Substitutions in a minibinder against signal recognition particle 19 kDa protein

A lone cysteine, the only one in the target sequence, lies on a strand at the site explored here, next to a helix and several loops. The target was the signal recognition particle 19 kDa protein from Heterotrichida, and the binder was a 90-residue minibinder. Every structure and outcome below was computed, and none was measured.

Target sequence: MEPPNTKTWTVIYPSYLDSKHLKSEGRKVPKSISVETPTLMEISEVLTFFKLHHCLENKAYPRDILERGRVKVKLFDDSKKPLNSEISNKTQLLRKLAEYIPRLKSRMQHEETKNEPKKKNKKKNKK

Starting binder: SEEDELARAITEYILEQALIFLRAMGPEMYRRFSRRLERAIRGGASERAFRRLIRRVAREMRRRGEEDSTAGMNLLLMMRIALNHRFPGQ

Here is the predicted structure of the unmutated complex.
Amino acid sequence: MEPPNTKTWTVIYPSYLDSKHLKSEGRKVPKSISVETPTLMEISEVLTFFKLHHCLENKAYPRDILERGRVKVKLFDDSKKPLNSEISNKTQLLRKLAEYIPRLKSRMQHEETKNEPKKKNKKKNKK
Amino acid sequence: SEEDELARAITEYILEQALIFLRAMGPEMYRRFSRRLERAIRGGASERAFRRLIRRVAREMRRRGEEDSTAGMNLLLMMRIALNHRFPGQ
Repeated sequence: MEPPNTKTWTVIYPSYLDSKHLKSEGRKVPKSISVETPTLMEISEVLTFFKLHHCLENKAYPRDILERGRVKVKLFDDSKKPLNSEISNKTQLLRKLAEYIPRLKSRMQHEETKNEPKKKNKKKNKK
Repeated sequence: SEEDELARAITEYILEQALIFLRAMGPEMYRRFSRRLERAIRGGASERAFRRLIRRVAREMRRRGEEDSTAGMNLLLMMRIALNHRFPGQ
């Protein structure tokens, strides 16, 4: 099976969803629905939940793909029909990502960790 | 149950995407890792064994000079997503 041609896929950056950015700095959703410090891993987890084909890309810095990459997402089939009826453009995609990222189990684990006493900063570097 | 069916569907989707990226890395990578990847994602590996498989794929990428491979990095991403899907607790 050949790798897909992603040239026409929809491109998104984590900053589009990031509550820590002003709209002038690249945020593309209202702050009220944005998320704090969204990661490419989290974006990919939500896209996987919706079974939307996607890939990370960072041709300038391949080793930095998780830190500085962008996501290409296939929203339409070959007949230009939306693969998910609720996600037919970039705006709807970003709203769904913003809605679902806070509900990821990784975010629930992060909240659980915050409730614990401040412990071992060393483990933080390995997670 | 409906939750189990959803979890199984997500598992099969992750596997399908991981195999696409693995194939994109070439026939030797596919031959070497495809069955282990399938077994790990479908529940045939402990968390420790799964994490070891991720490290082995990453090491093989380095050995082949493919550290900057977009396909390889996306394979590792899908494997990490699969790991989190199977072992959502800490």

The binder met the target mainly through its helices 1 and 4. Each trial was built on, and compared with, the best design so far, called the reference.

In trial 1, p.Met78His in binder helix 4 was predicted to be neutral. Methionine had only grazed target Thr48 and His54, while histidine rested against His54. This peripheral position apparently tolerated a polar ring without profiting from it, and the starting design remained the reference.

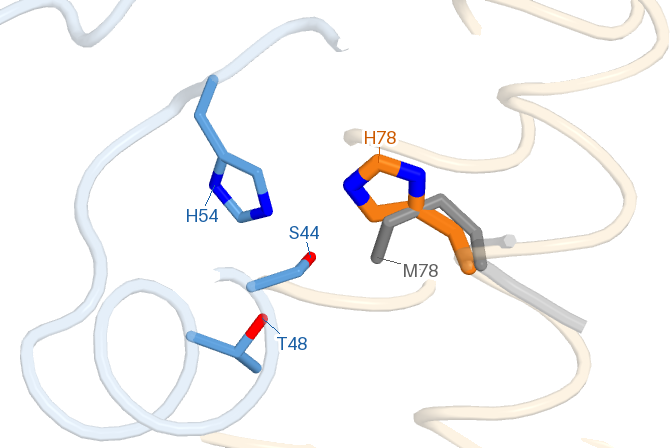
Binder p.Met78His near target Ser44, Thr48 and His54, with the old side chain gray, the new one orange and target residues blue. Dashes in these pictures mark polar contacts in a single prediction; some don't hold up in repeat predictions, and the text doesn't count them.

With p.Phe21Gly in helix 1, trial 2 gave a far poorer predicted binder, which could not be placed reliably on the target. The phenylalanine ring had covered target Cys55. Glycine offers no side chain to cover it and also tends to destabilize helices, so either effect may have contributed. Phe21 stayed.

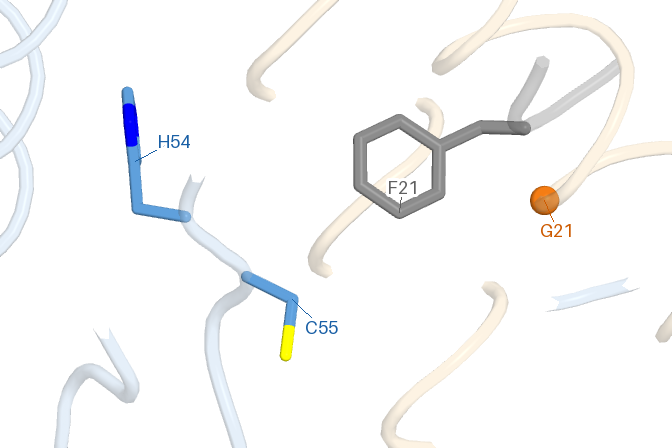
Binder p.Phe21Gly beside target His54 and Cys55.

Trial 3 combined p.Ile10Ala in helix 1 with p.Thr70Val in helix 4, and predicted affinity was much lower, with no dependable binding arrangement. Ile10 had leaned on target Phe49, whereas Thr70 had merely brushed target Leu56. Shortening Ile10 was the likelier cause, but the two effects could not be separated. Neither substitution was kept.

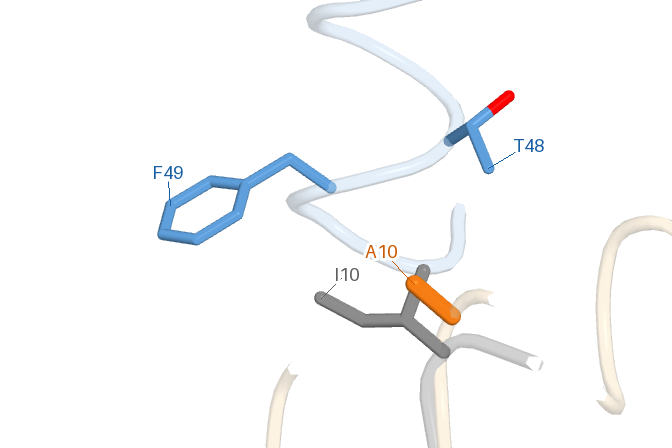
Binder p.Ile10Ala beside target Thr48 and Phe49.

The loop substitution p.Glu67Asp, in trial 4, left the modelled interaction about the same. Both glutamate and the shorter aspartate formed a salt bridge with target Arg63, suggesting that the loop could accommodate either length. The reference did not change.

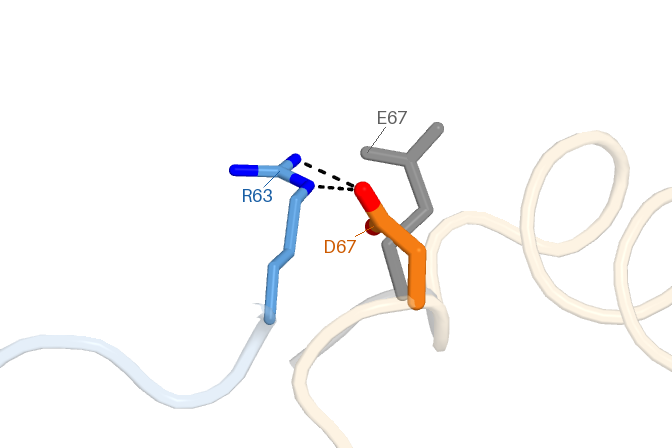
Binder p.Glu67Asp with target Arg63.

In trial 5, p.Ile81Ala in helix 4 was predicted to be strongly deleterious, leaving the binder's position uncertain. Isoleucine had sat against Met41, Ser44, Glu45 and Thr48 on the target helix. Alanine's methyl group was probably too small to fill that space, and the substitution was discarded.

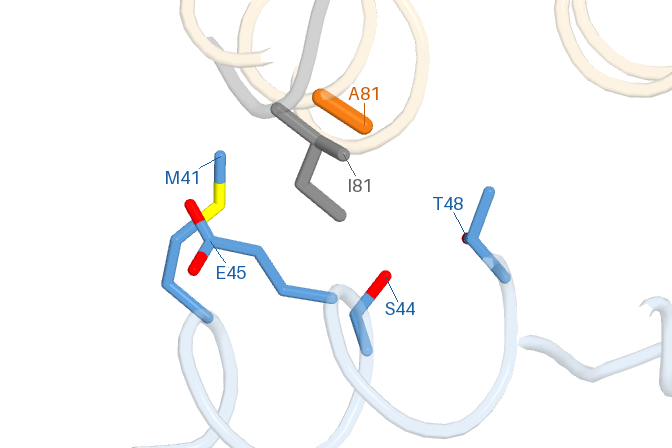
Binder p.Ile81Ala facing target Met41, Ser44, Glu45 and Thr48.

Trial 6 paired p.Phe21Val with p.Glu67Gln, and the variant underperformed badly in silico, yielding no trustworthy complex. Valine has less reach than the ring that had covered target Cys55, and uncharged glutamine cannot form the salt bridge with target Arg63. The glycine result made position 21 a suspect, although the lost charge could also have mattered. Both were dropped.

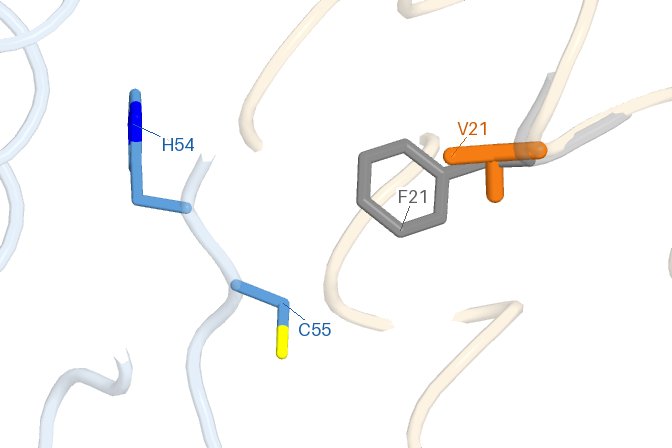
Binder p.Phe21Val near target His54 and Cys55, with the variant laid onto the reference pose.

In trial 7, p.Phe21Trp and p.Asn84Arg together made the modelled interaction stronger. The larger tryptophan ring kept the contact with target Cys55 and extended to Pro4, whose ring is a good partner for an aromatic face. In helix 4, Asn84 had hydrogen-bonded to target Glu45; arginine formed a salt bridge with it and also lay against Met41. Elsewhere, binder Met73 gained contact with target Asn58, and binder Tyr13 stopped packing against target Leu52. Either substitution could have supplied the gain, and both entered the new reference.

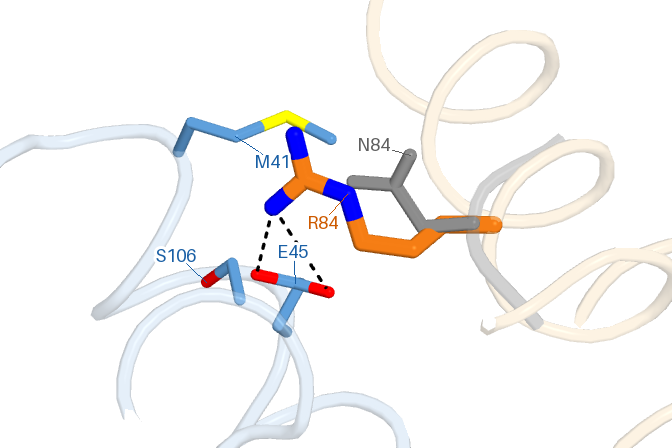
Binder p.Asn84Arg with target Met41, Glu45 and Ser106.

Trial 8 introduced p.Leu77Arg in helix 4, and predicted affinity dropped sharply, with no credible placement of the binder. Leucine had nestled among target Met41, Ser44 and Leu56. A long, charged side chain was probably hard to bury in this largely nonpolar patch, so Leu77 was retained.

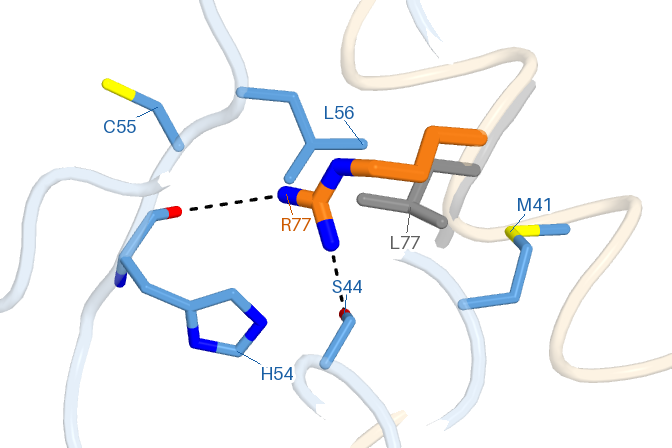
Binder p.Leu77Arg among target Met41, Ser44, His54, Cys55 and Leu56.

The p.Ile10Lys variant of trial 9 was a much poorer predicted binder and lacked a well-defined position on the target. Lysine replaced the compact hydrocarbon resting on target Phe49 with a flexible, charged chain. Together with trial 3, this suggested that the position needed nonpolar bulk. The reference kept isoleucine.

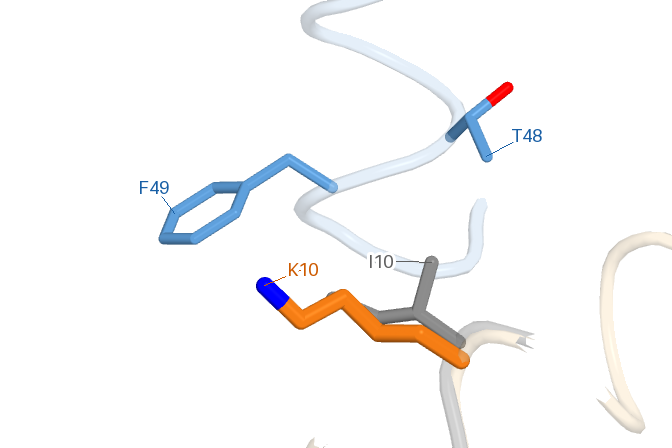
Binder p.Ile10Lys beside target Thr48 and Phe49.

In trial 10, p.Asn74Phe in helix 4 made the modelled interaction far weaker, and no convincing complex emerged. Asparagine had fitted against target Cys55 and Leu56 while hydrogen-bonding to the Leu56 backbone. A phenyl ring cannot satisfy a strand's backbone in that way and may also have been too bulky. It was not carried forward.

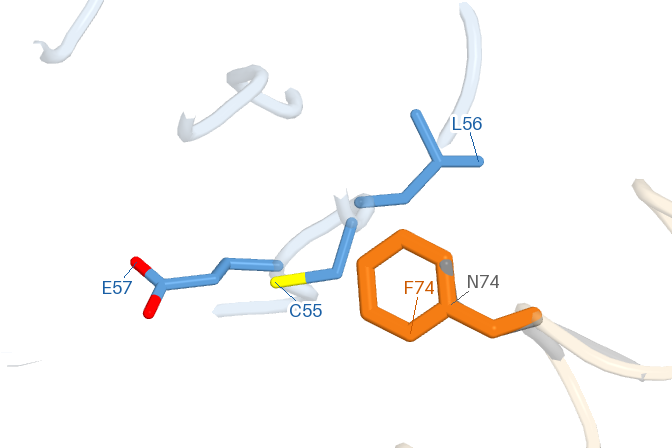
Binder p.Asn74Phe near target Cys55, Leu56 and Glu57, with the variant laid onto the reference pose.

Trial 11 tested p.Ile81Val, which was predicted to be beneficial. In the reference, isoleucine had contacted target Ser44, Glu45 and Thr48; valine contacted Met41 and Thr48. Binder Tyr13 gained a hydrogen bond to target His53 and binder Trp21 reached target Pro3, while binder Gln17 lost its hold on His53. Removing one carbon may have let the helices settle together while preserving the branched bulk that alanine lacked. This variant became the reference.

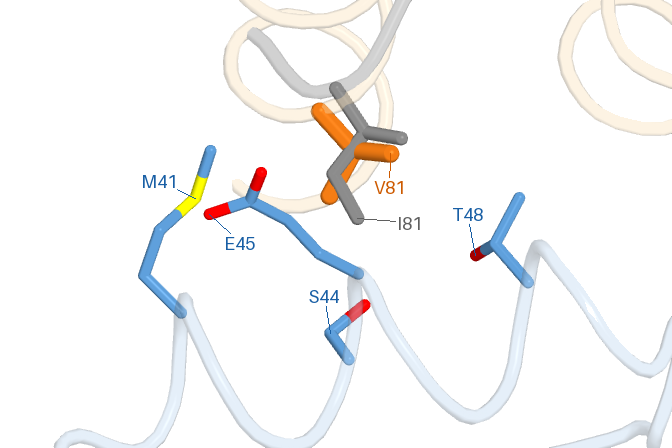
Binder p.Ile81Val facing target Met41, Ser44, Glu45 and Thr48.

With p.Arg84Ala in trial 12, predicted affinity was lower. Arginine had lain against target Met41, Glu45 and Ser106, forming a salt bridge with Glu45, whereas alanine scarcely reached Met41 and Glu45. Binder Tyr13 also lost its newly gained hydrogen bond to target His53. Alanine may have offered too little at this partly polar spot, though the trial did not show which loss mattered. Arg84 stayed.

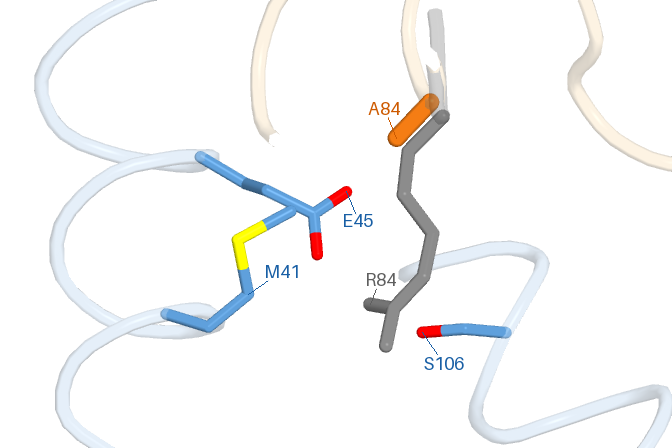
Binder p.Arg84Ala with target Met41, Glu45 and Ser106.

Trial 13 brought together p.Arg23Ala in helix 1 and p.Asn74Ala, a pair predicted to be severely deleterious, with the binding mode left unresolved. Arg23 had only skimmed target Met1, while Asn74 had supplied the hydrogen bond to the target Leu56 backbone. Losing that bond was the more plausible explanation, consistent with trial 10, but it was not isolated here. Neither was adopted.

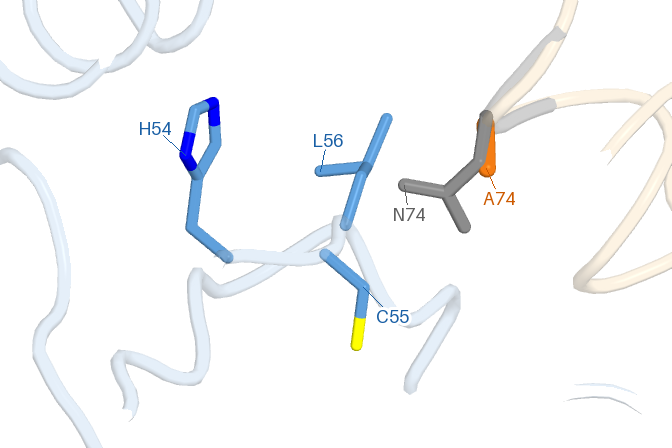
Binder p.Asn74Ala near target His54, Cys55 and Leu56, with the variant laid onto the reference pose.

In trial 14, p.Tyr13Phe in helix 1 outperformed the reference in silico. Tyrosine had packed against target Thr48, Lys51 and His53, with hydrogen bonds to His53 and to the backbone of Leu52 and His53. Phenylalanine gave up those bonds but kept the packing and extended it to Leu52, while binder Gln17 regained its contact and hydrogen bond with His53. A buried hydroxyl must repay the cost of leaving water, and this one perhaps did not. Phe13 joined the reference.

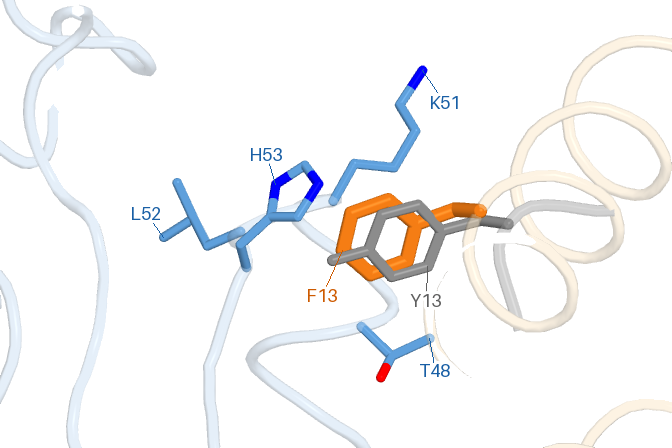
Binder p.Tyr13Phe against target Thr48, Lys51, Leu52 and His53.

Trial 15, p.Arg84Thr, left predicted affinity essentially unchanged. Arginine's packing on target Met41 and Glu45 and its salt bridge gave way to glancing contacts with Met41, Glu45 and Ser106. The salt bridge therefore appeared dispensable in this background, and the contacts did not explain why threonine was tolerated when alanine had not been. The reference kept arginine.

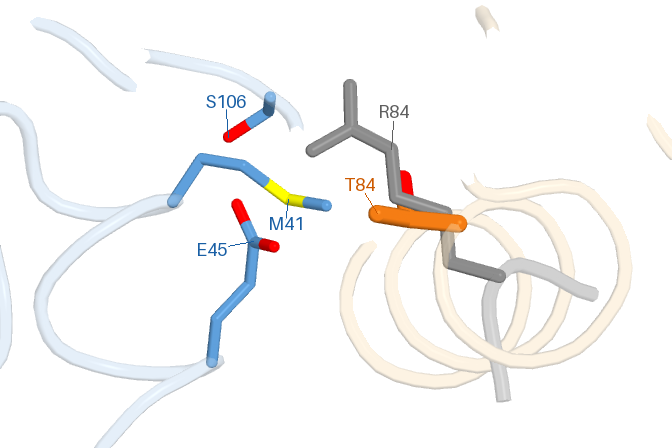
Binder p.Arg84Thr with target Met41, Glu45 and Ser106.

In trial 16, p.Phe13Met with p.Asn74Val underperformed by a wide margin in silico, and the binder could not be positioned with confidence. Flexible methionine replaced the ring that had lain against target Thr48, Lys51, Leu52 and His53, and valine could not hydrogen-bond to the target Leu56 backbone. Since the change at position 74 might alone have sufficed, methionine could not be judged separately. Both were discarded.

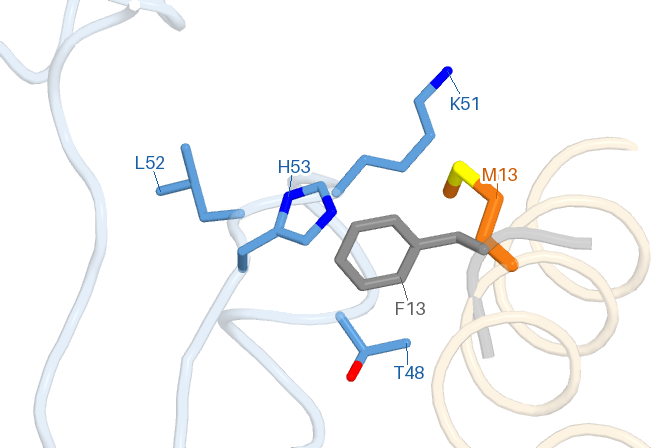
Binder p.Phe13Met near target Thr48, Lys51, Leu52 and His53, with the variant laid onto the reference pose.

The best design overall came from trial 14 and carried p.Tyr13Phe, p.Phe21Trp, p.Ile81Val and p.Asn84Arg. It was a far better predicted binder than the starting design, with a confidently modelled interface.

Final binder: SEEDELARAITEFILEQALIWLRAMGPEMYRRFSRRLERAIRGGASERAFRRLIRRVAREMRRRGEEDSTAGMNLLLMMRVALRHRFPGQ

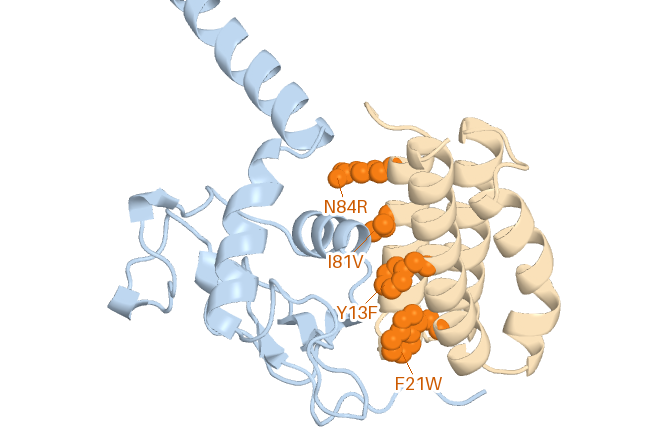
The final complex, with the target pale blue, the binder pale orange and the side chains that differ from the start as orange spheres.

Against this target, the predictions favor well-fitted nonpolar side chains on binder helices 1 and 4: isoleucine at position 10 against target Phe49, phenylalanine over tyrosine at 13 beside target Lys51 to His53, and a large aromatic ring at 21 over target Cys55. Facing the target helix, they favor leucine at 77 and valine at 81, where isoleucine did less well and alanine far worse.

Among polar residues, they favor keeping Asn74, which bonds to the target Leu56 backbone, since every variant lacking it fared much worse. Position 84, near target Glu45, accepted arginine or threonine, and conservative or peripheral changes at 67 and 78 made little difference. The predictions argue against positive charges at 10 and 77, stripping the side chain back at 21, 81 or 84, and nonpolar replacements at 74.